# Substitutions in an antibody Fv modelled against the Pseudomonas carbon storage regulator

The target was the carbon storage regulator from Pseudomonas: MGYLVLSRRPGETVHLTIAPGTDPERLLRQLRDGISITLIDSTGHAARIAIDAPPAVTIMRGELVTDSCVC

The starting Fv, with heavy (HC) and light (LC) chains each numbered sequentially, was: VH: EVHLVESGGGLVQPGRSLRLSCAASGFNLEYNSVHWVRQAPGKGLEWVSDINVIRGKIGYADSVKGRFTVSRDNAKNSLYLQMNSLRGEDTAIYYCAKQEYIEDVRNSSVLDVWGQGTTVTVSS VL: DIQMTQSPILLSASVGDRVTITCRASQSNLAPVNWYQQRTNGSPRLLIYADSNLYSGVPSRFSGSGSGTDFTLTINSLQPDDEADYYCQQSSGSGTVTFGAGTRLEIK

The two are predicted to dock like this:
Amino acid sequence: MGYLVLSRRPGETVHLTIAPGTDPERLLRQLRDGISITLIDSTGHAARIAIDAPPAVTIMRGELVTDSCVC
Amino acid sequence: EVHLVESGGGLVQPGRSLRLSCAASGFNLEYNSVHWVRQAPGKGLEWVSDINVIRGKIGYADSVKGRFTVSRDNAKNSLYLQMNSLRGEDTAIYYCAKQEYIEDVRNSSVLDVWGQGTTVTVSS
Amino acid sequence: DIQMTQSPILLSASVGDRVTITCRASQSNLAPVNWYQQRTNGSPRLLIYADSNLYSGVPSRFSGSGSGTDFTLTINSLQPDDEADYYCQQSSGSGTVTFGAGTRLEIK
Repeated sequence: MGYLVLSRRPGETVHLTIAPGTDPERLLRQLRDGISITLIDSTGHAARIAIDAPPAVTIMRGELVTDSCVC
Repeated sequence: EVHLVESGGGLVQPGRSLRLSCAASGFNLEYNSVHWVRQAPGKGLEWVSDINVIRGKIGYADSVKGRFTVSRDNAKNSLYLQMNSLRGEDTAIYYCAKQEYIEDVRNSSVLDVWGQGTTVTVSS
Repeated sequence: DIQMTQSPILLSASVGDRVTITCRASQSNLAPVNWYQQRTNGSPRLLIYADSNLYSGVPSRFSGSGSGTDFTLTINSLQPDDEADYYCQQSSGSGTVTFGAGTRLEIK
């Protein structure tokens, strides 16, 4: 379990995915505590947020996820 | 200017209780994680507990679980450590320390501002 | 549980020397390492955060590095004021915080 701090502007996203090979039963147990998103502060046109999630949950700035579909 | 001031230390007999205070200024304790860290005479630093606003939880070291309780008073901007069933090994200087939020670094518990400490002596 | 093994326990060096303090984590995890200085009768002071970042107001002769389980604090051109105890620190994914046992740096 761990958290990551990011800055986000209006319209920007955070993308959450599950790492391949994750044990589903262990992940479900960890998710019973939930995923928490905390607004830390807001200055100017951006906000700092903290996302607390299981290690198997990948936390990524939305603009770093390609728009093109690989399928 | 960010400051932390610990108080409430003293000499106490084993099995008794003591309450420590950590007064914060220059930041809002309601929205910031703060830790208790202790140091026995001639020994290293030992983490005791935190109040983690991101997780919405209070954490304790195994050595103090069930005996120590952290609480806060947002109106006084103060953190408290209630220490019950004190033992000789609880003798230490007790510091409070503010956590800083570092972007893009997962699980970084960076303690950037420390108080001066308050001394607890547990002796017969 | 993370355990942090610091070495050496005691280091003696002269002004102007370059010294290195190492910290080994018991797990190859992704948590970064922070470094603190504590002078005699003083409170701990943050020096290096997230492995290699110099904290504001800390002299540039201090540097940090490391990866995996092995982390180092380096002091270039040792000064008399650098006589202190030094601690590495890491946090677990569960939120617990662990310090190394410390390194005492003495100036000859």

All structures and effects were computed rather than measured, by comparing predicted interfaces.

1. Isoleucine in place of HC Val53, tyrosine in place of HC Arg106 and tyrosine in place of LC Ala31 gave a better predicted binder, which became the current lead. In CDR-H3, the arginine had packed against the target's Leu4 and Ile59 and hydrogen-bonded to the backbone of Ala53, Pro54 and Val57 (residues without a chain label are the target's). The tyrosine lay instead along Met1, Tyr3 and Leu4. In CDR-L1, LC Tyr31 reached the Met1 backbone with a hydrogen bond, where alanine had made no lasting contact, while HC Ile53 only grazed Thr38. Closer coverage of the target's N-terminus may explain the gain, though no substitution was isolated.

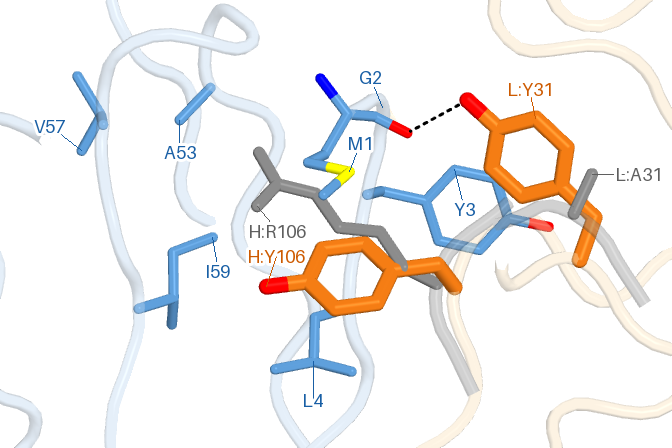
Tyrosines in place of HC Arg106 and LC Ala31 near Met1 to Leu4, with old side chains gray, new ones orange and target residues blue. Here and below, any dashes link polar atoms that lie close in one sampled model; a bond that most other predictions lack is treated as absent in the text.

2. With phenylalanine in place of HC Gln99 and glycine in place of HC Tyr101, the variant underperformed in silico. The glutamine's hydrogen bond to Tyr3 gave way to packing. HC Tyr101 had rested on Val5 and Ile40 and made a backbone hydrogen bond to Arg48, whereas glycine scarcely met the target. Either the lost polar partner for Tyr3 or the uncovered hydrophobic patch could have been responsible.

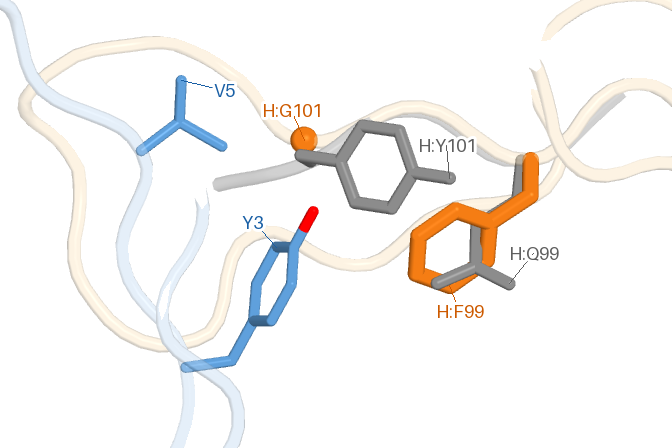
Phenylalanine in place of HC Gln99 and glycine in place of HC Tyr101 near Tyr3 and Val5, with the earlier binder superposed on the new pose.

3. Arginine in place of HC Tyr106, with aspartates in place of HC Ser108 and LC Gly93, left predicted binding essentially unchanged, and the current lead was retained. The arginine packed against Met1 and Leu4 and regained its hydrogen bond to the Ala53 backbone. HC Asp108 exchanged a backbone hydrogen bond to Tyr3 for packing on Gly2 and Tyr3, and LC Asp93 stayed peripheral. Arginine thus seemed tolerable in this setting, although opposing effects may have cancelled.

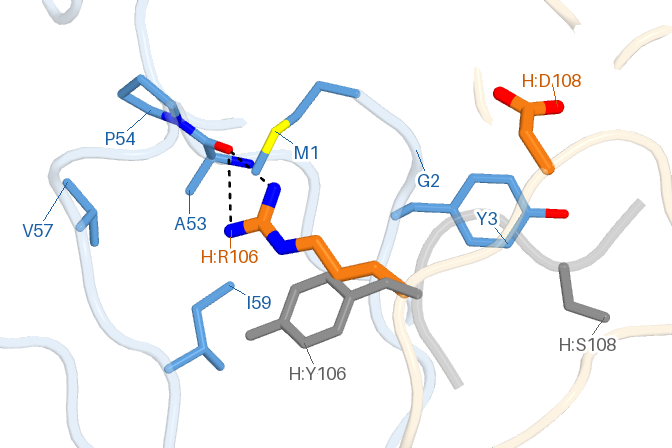
Arginine in place of HC Tyr106 and aspartate in place of HC Ser108, with Met1 to Tyr3, Ala53 and Ile59.

4. Proline in place of HC Ile102 and aspartate in place of LC Leu30 were expected to enhance affinity, and both were carried forward. The proline, like the isoleucine, only brushed Val5, but it may have stiffened CDR-H3. LC Asp30 packed against Met1, which leucine had hardly reached. Packing also appeared between HC Tyr101 and Tyr3 and between LC Tyr31 and Gly2, perhaps offsetting lost salt bridges to Arg48 and Arg61.

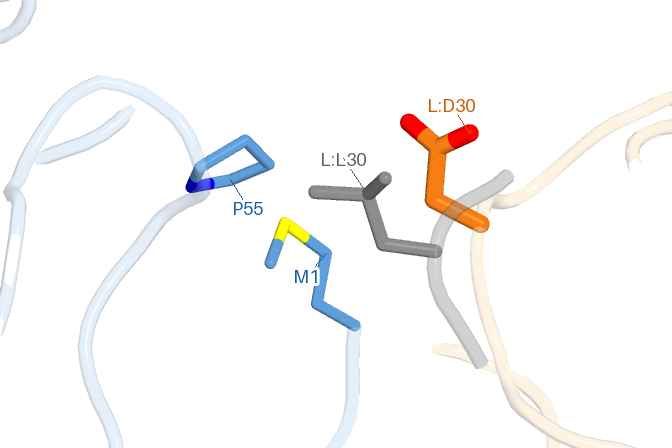
Aspartate in place of LC Leu30 near Met1 and Pro55, with the earlier binder superposed on the new pose.

5. Tyrosine in place of HC Ser108 was predicted to weaken binding severely. The serine had made only glancing contact with Gly2 and Tyr3, and the variant could not be placed reliably on the target. Since aspartate had been accommodated in variant 3, the site probably lacked room for an aromatic ring.

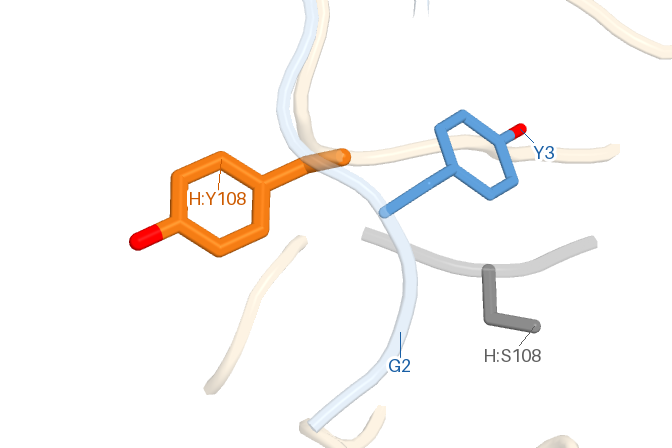
Tyrosine in place of HC Ser108 beside Gly2 and Tyr3, superposed on the earlier design's pose.

6. Leucine in place of HC Tyr106 produced a far poorer predicted binder. The tyrosine had spanned Met1, Tyr3, Leu4 and Ile59, whereas leucine yielded no dependable model of the complex. Hydrophobicity alone appeared insufficient, perhaps because leucine lacks the reach and the flat, polar end shared by tyrosine and arginine.

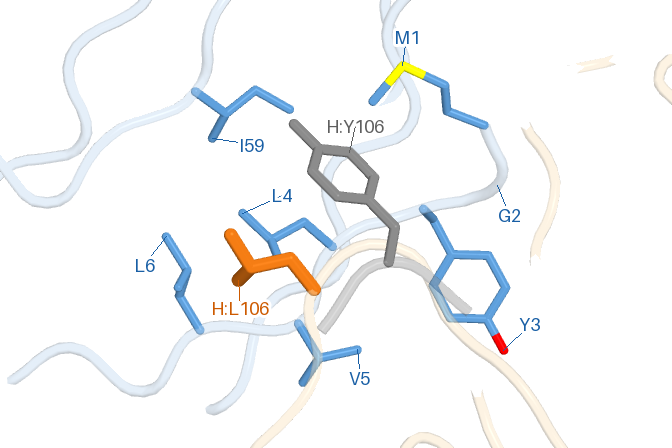
Leucine in place of HC Tyr106 near Met1 to Leu6 and Ile59, superposed on the earlier design's pose.

7. A variant with lysine in place of HC Ile54, phenylalanine in place of HC Tyr106 and asparagine in place of HC Ser109 was expected to reduce affinity. In CDR-H2, the lysine traded packing on Tyr3 and Thr38 for a hydrogen bond to Ser36, and neighbouring HC Arg55 lost its salt bridge with Asp52. The phenylalanine packed only against Gly2 and Tyr3, and the asparagine remained marginal. Reduced hydrophobic contact was a plausible cause, but the missing hydroxyl could not be singled out.

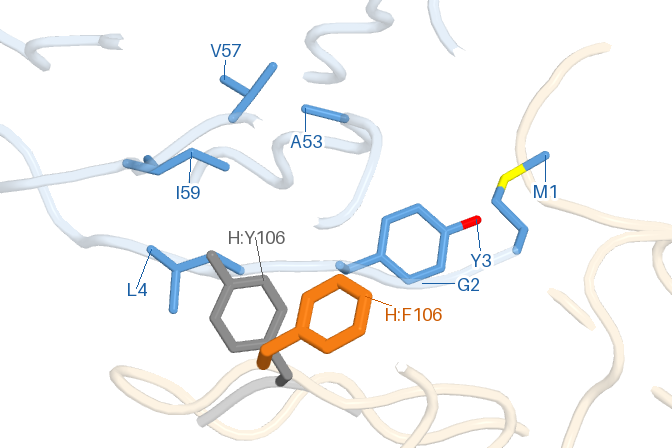
Phenylalanine in place of HC Tyr106, with Met1 to Leu4, Ala53, Val57 and Ile59.

8. Lysine in place of HC Tyr106 underperformed the current lead in silico. Broad packing from Met1 to Ile59 dwindled to light contact with Tyr3 and Leu4. Positive charge therefore seemed not to explain the tolerance of arginine, whose planar guanidinium group offers more surface and more hydrogen-bond donors.

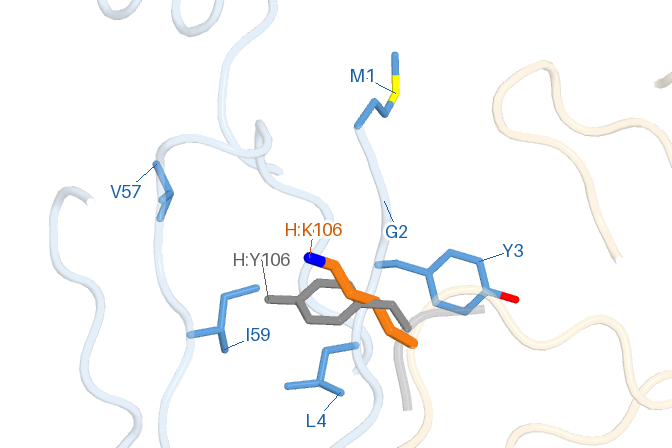
Lysine in place of HC Tyr106, with Met1 to Leu4, Val57 and Ile59.

9. Predicted binding weakened with glutamate in place of LC Tyr31. The ring had packed against Met1 and Gly2, while glutamate found no consistent partner. HC Glu103 gained polar contacts with Ser7 and Arg61, but these apparently did not make up for the lost cover over the N-terminus.

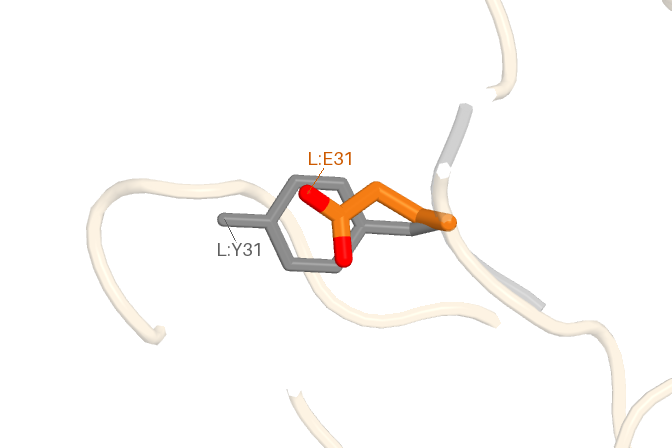
Glutamate in place of LC Tyr31, with the earlier binder superposed on the new pose and no target residue near enough to be drawn.

10. Leucines in place of HC Ile54 and LC Pro32 were expected to reduce affinity sharply. HC Leu54 kept the packing on Tyr3 and Thr38 and added Ala50, and the proline had hardly touched Met1, so direct contacts explained little. Removing the proline may have loosened CDR-L1, since adjacent LC Tyr31 lost its packing on Gly2.

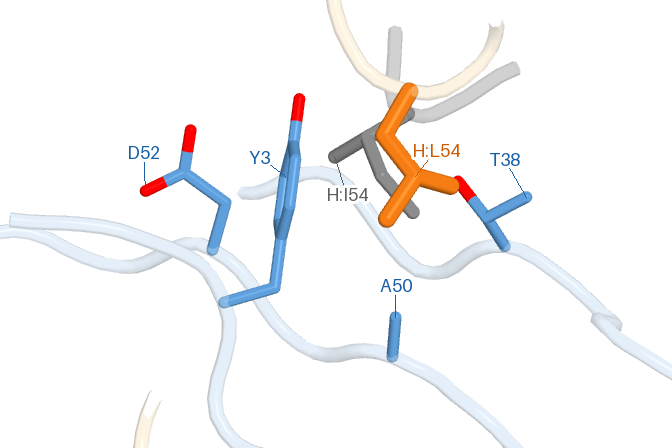
Leucine in place of HC Ile54, with Tyr3, Thr38, Ala50 and Asp52.

11. Asparagine in place of HC Asp104, lysine in place of HC Asn107 and glycine in place of LC Asp30 made a poorer predicted binder. The backbone hydrogen bonds from HC positions 104 and 107 to Val5 and Tyr3 survived. However, the salt bridge with Arg61 became a neutral hydrogen bond, lysine lost asparagine's packing and other hydrogen bonds with Tyr3, and glycine no longer met Met1. Backbone pairing seemed to need side-chain support, although the losses could not be separated.

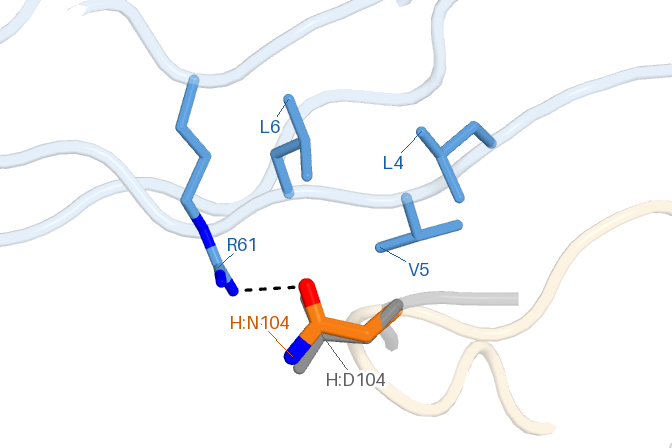
Asparagine in place of HC Asp104, with Leu4 to Leu6 and Arg61.

12. Valine in place of HC Asn107 was predicted to strengthen binding greatly, and this variant became the current lead. Valine kept the backbone pairing and packing with Tyr3 while giving up asparagine's other hydrogen bonds. Being β-branched, it favors an extended backbone and may have steadied the pairing with the target's first strand. The interface also rearranged. HC Asn52, HC Ile54 and HC Arg55 closed onto Met1, while HC Tyr106 left Met1 and Leu4 and now lay against Gly2, Tyr3 and Pro55.

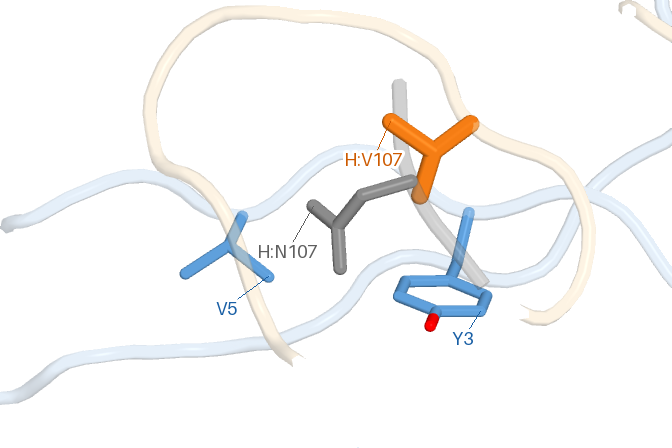
Valine in place of HC Asn107, with Tyr3 and Val5.

13. The variant carrying valine in place of HC Ile54, serine in place of LC Asn29 and proline in place of LC Ser91 underperformed markedly in silico. The shorter valine kept most of isoleucine's contacts but no longer reached Met1. In CDR-L3, proline removed a hydrogen bond to the Met1 backbone, and LC Ser92 lost its own. LC Ser29 gained a backbone hydrogen bond to Arg26, but LC Ser28 lost one. The common thread was a looser hold on Met1, which may explain the decline.

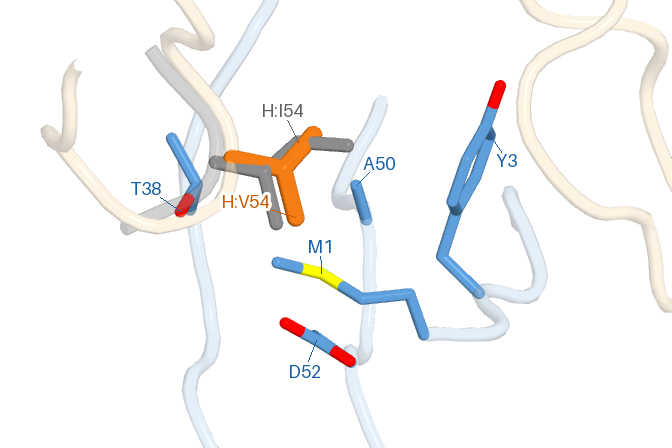
Valine in place of HC Ile54, with Met1, Tyr3, Thr38, Ala50 and Asp52.

14. Valine in place of HC Glu103 and phenylalanine in place of LC Tyr31 gave a much poorer predicted binder. The glutamate had hydrogen-bonded to Ser7 and formed a salt bridge with Arg48, whereas valine could only pack against Arg48. The phenylalanine still covered Met1 and Gly2 but lost Pro55. The carboxylate, the hydroxyl or both may have mattered.

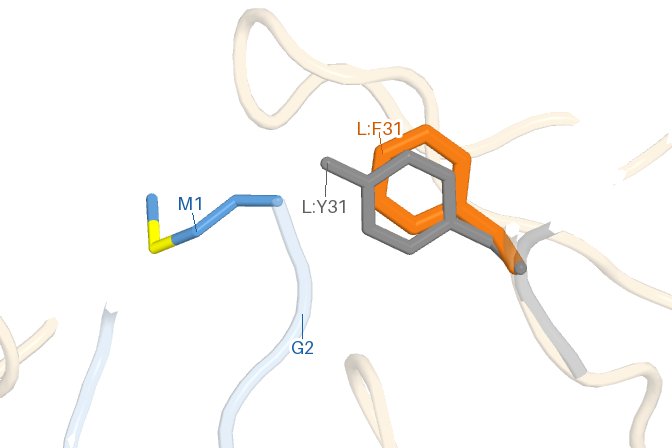
Phenylalanine in place of LC Tyr31 near Met1 and Gly2, with the earlier binder superposed on the new pose.

15. A large drop in affinity was expected with arginine in place of HC Tyr106 and lysine in place of LC Tyr31. The arginine retained packing on Gly2 and a hydrogen bond to the Ala53 backbone but lost Tyr3 and Pro55. Of the LC tyrosine's partners, Met1, Gly2 and Pro55, lysine kept only Met1. Arginine had been tolerated in variant 3, so the loss may reflect the lysine, the removal of both rings from Pro55 or the rearranged interface.

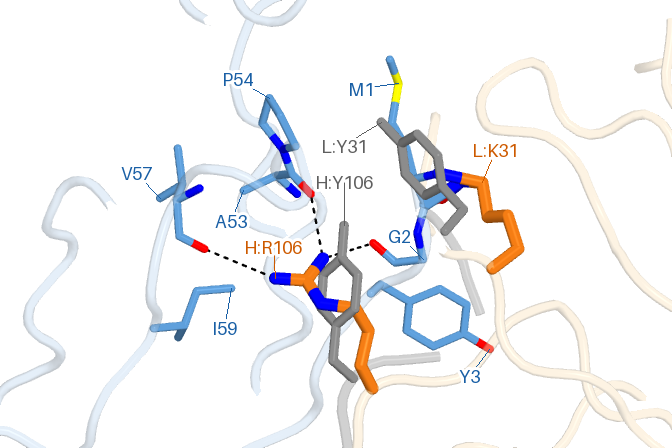
Arginine in place of HC Tyr106 and lysine in place of LC Tyr31, with Met1 to Tyr3, Ala53 and Pro54.

16. Leucines in place of HC Glu100 and LC Asp30, with aspartate in place of LC Ser91, were predicted to weaken binding substantially. HC Leu100 preserved the backbone hydrogen bond to Tyr3. LC Leu30 still packed on Pro55 but could not replace the salt bridge that aspartate had by then formed with Arg26. As in variant 13, both LC residues 91 and 92 lost their hydrogen bonds to Met1, suggesting that the serine helped anchor the N-terminus.

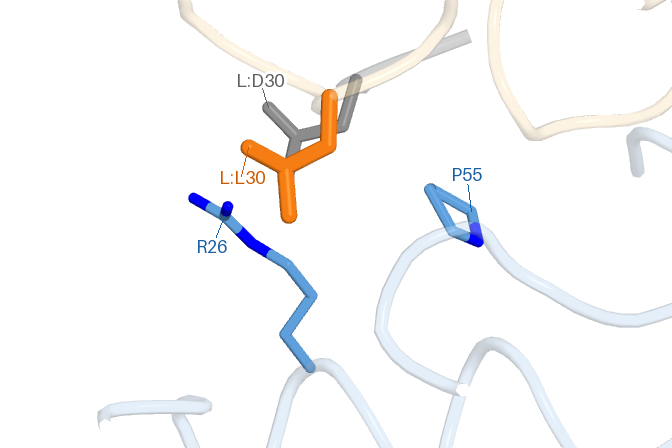
Leucine in place of LC Asp30, with Arg26 and Pro55.

Variant 12 was the best overall and a far better predicted binder than the starting Fv, with a confidently modelled interface. It carried HC Ile53, HC Pro102, HC Tyr106, HC Val107, LC Asp30 and LC Tyr31.

Its sequence was: VH: EVHLVESGGGLVQPGRSLRLSCAASGFNLEYNSVHWVRQAPGKGLEWVSDINIIRGKIGYADSVKGRFTVSRDNAKNSLYLQMNSLRGEDTAIYYCAKQEYPEDVYVSSVLDVWGQGTTVTVSS VL: DIQMTQSPILLSASVGDRVTITCRASQSNDYPVNWYQQRTNGSPRLLIYADSNLYSGVPSRFSGSGSGTDFTLTINSLQPDDEADYYCQQSSGSGTVTFGAGTRLEIK

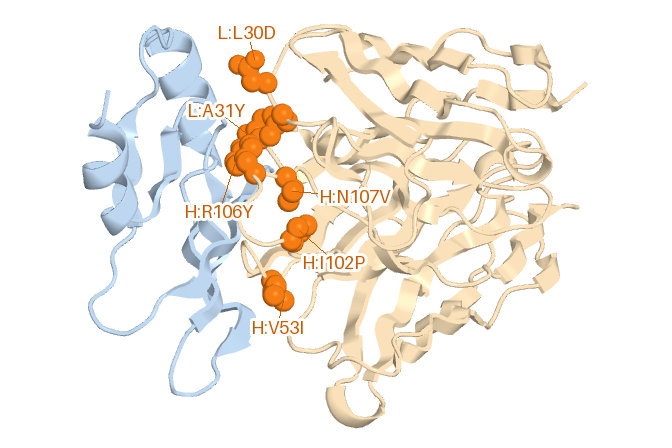
The final complex, with the target pale blue, the binder pale orange and side chains that differ from the start as orange spheres.

The predictions favored a binder that paired CDR-H3 with the target's first strand and enclosed its N-terminus. Backbone hydrogen bonds from HC Asp104 and HC Val107 held Val5 and Tyr3, and the compact, β-branched valine gave the clearest individual gain. Tyrosines were preferred at HC 106 and LC 31, over Gly2 and Pro55. Met1 was surrounded by HC Ile54 and its neighbours and hydrogen-bonded by LC Ser91 and LC Ser92, while HC Gln99 and HC Tyr101 flanked Tyr3. Around this core, HC Glu103, HC Asp104, LC Asp30 and HC Arg55 complemented the charges of Arg48, Arg61, Arg26 and Asp52, respectively.

Taken singly, tyrosine at HC 108, leucine or lysine at HC 106 and glutamate at LC 31 were disfavored. Less certainly, because they were tested only in combination, the predictions argued against replacing HC Ile54, HC Tyr101, LC Pro32 or LC Ser91, and against neutralizing the acidic residues that faced the target's arginines.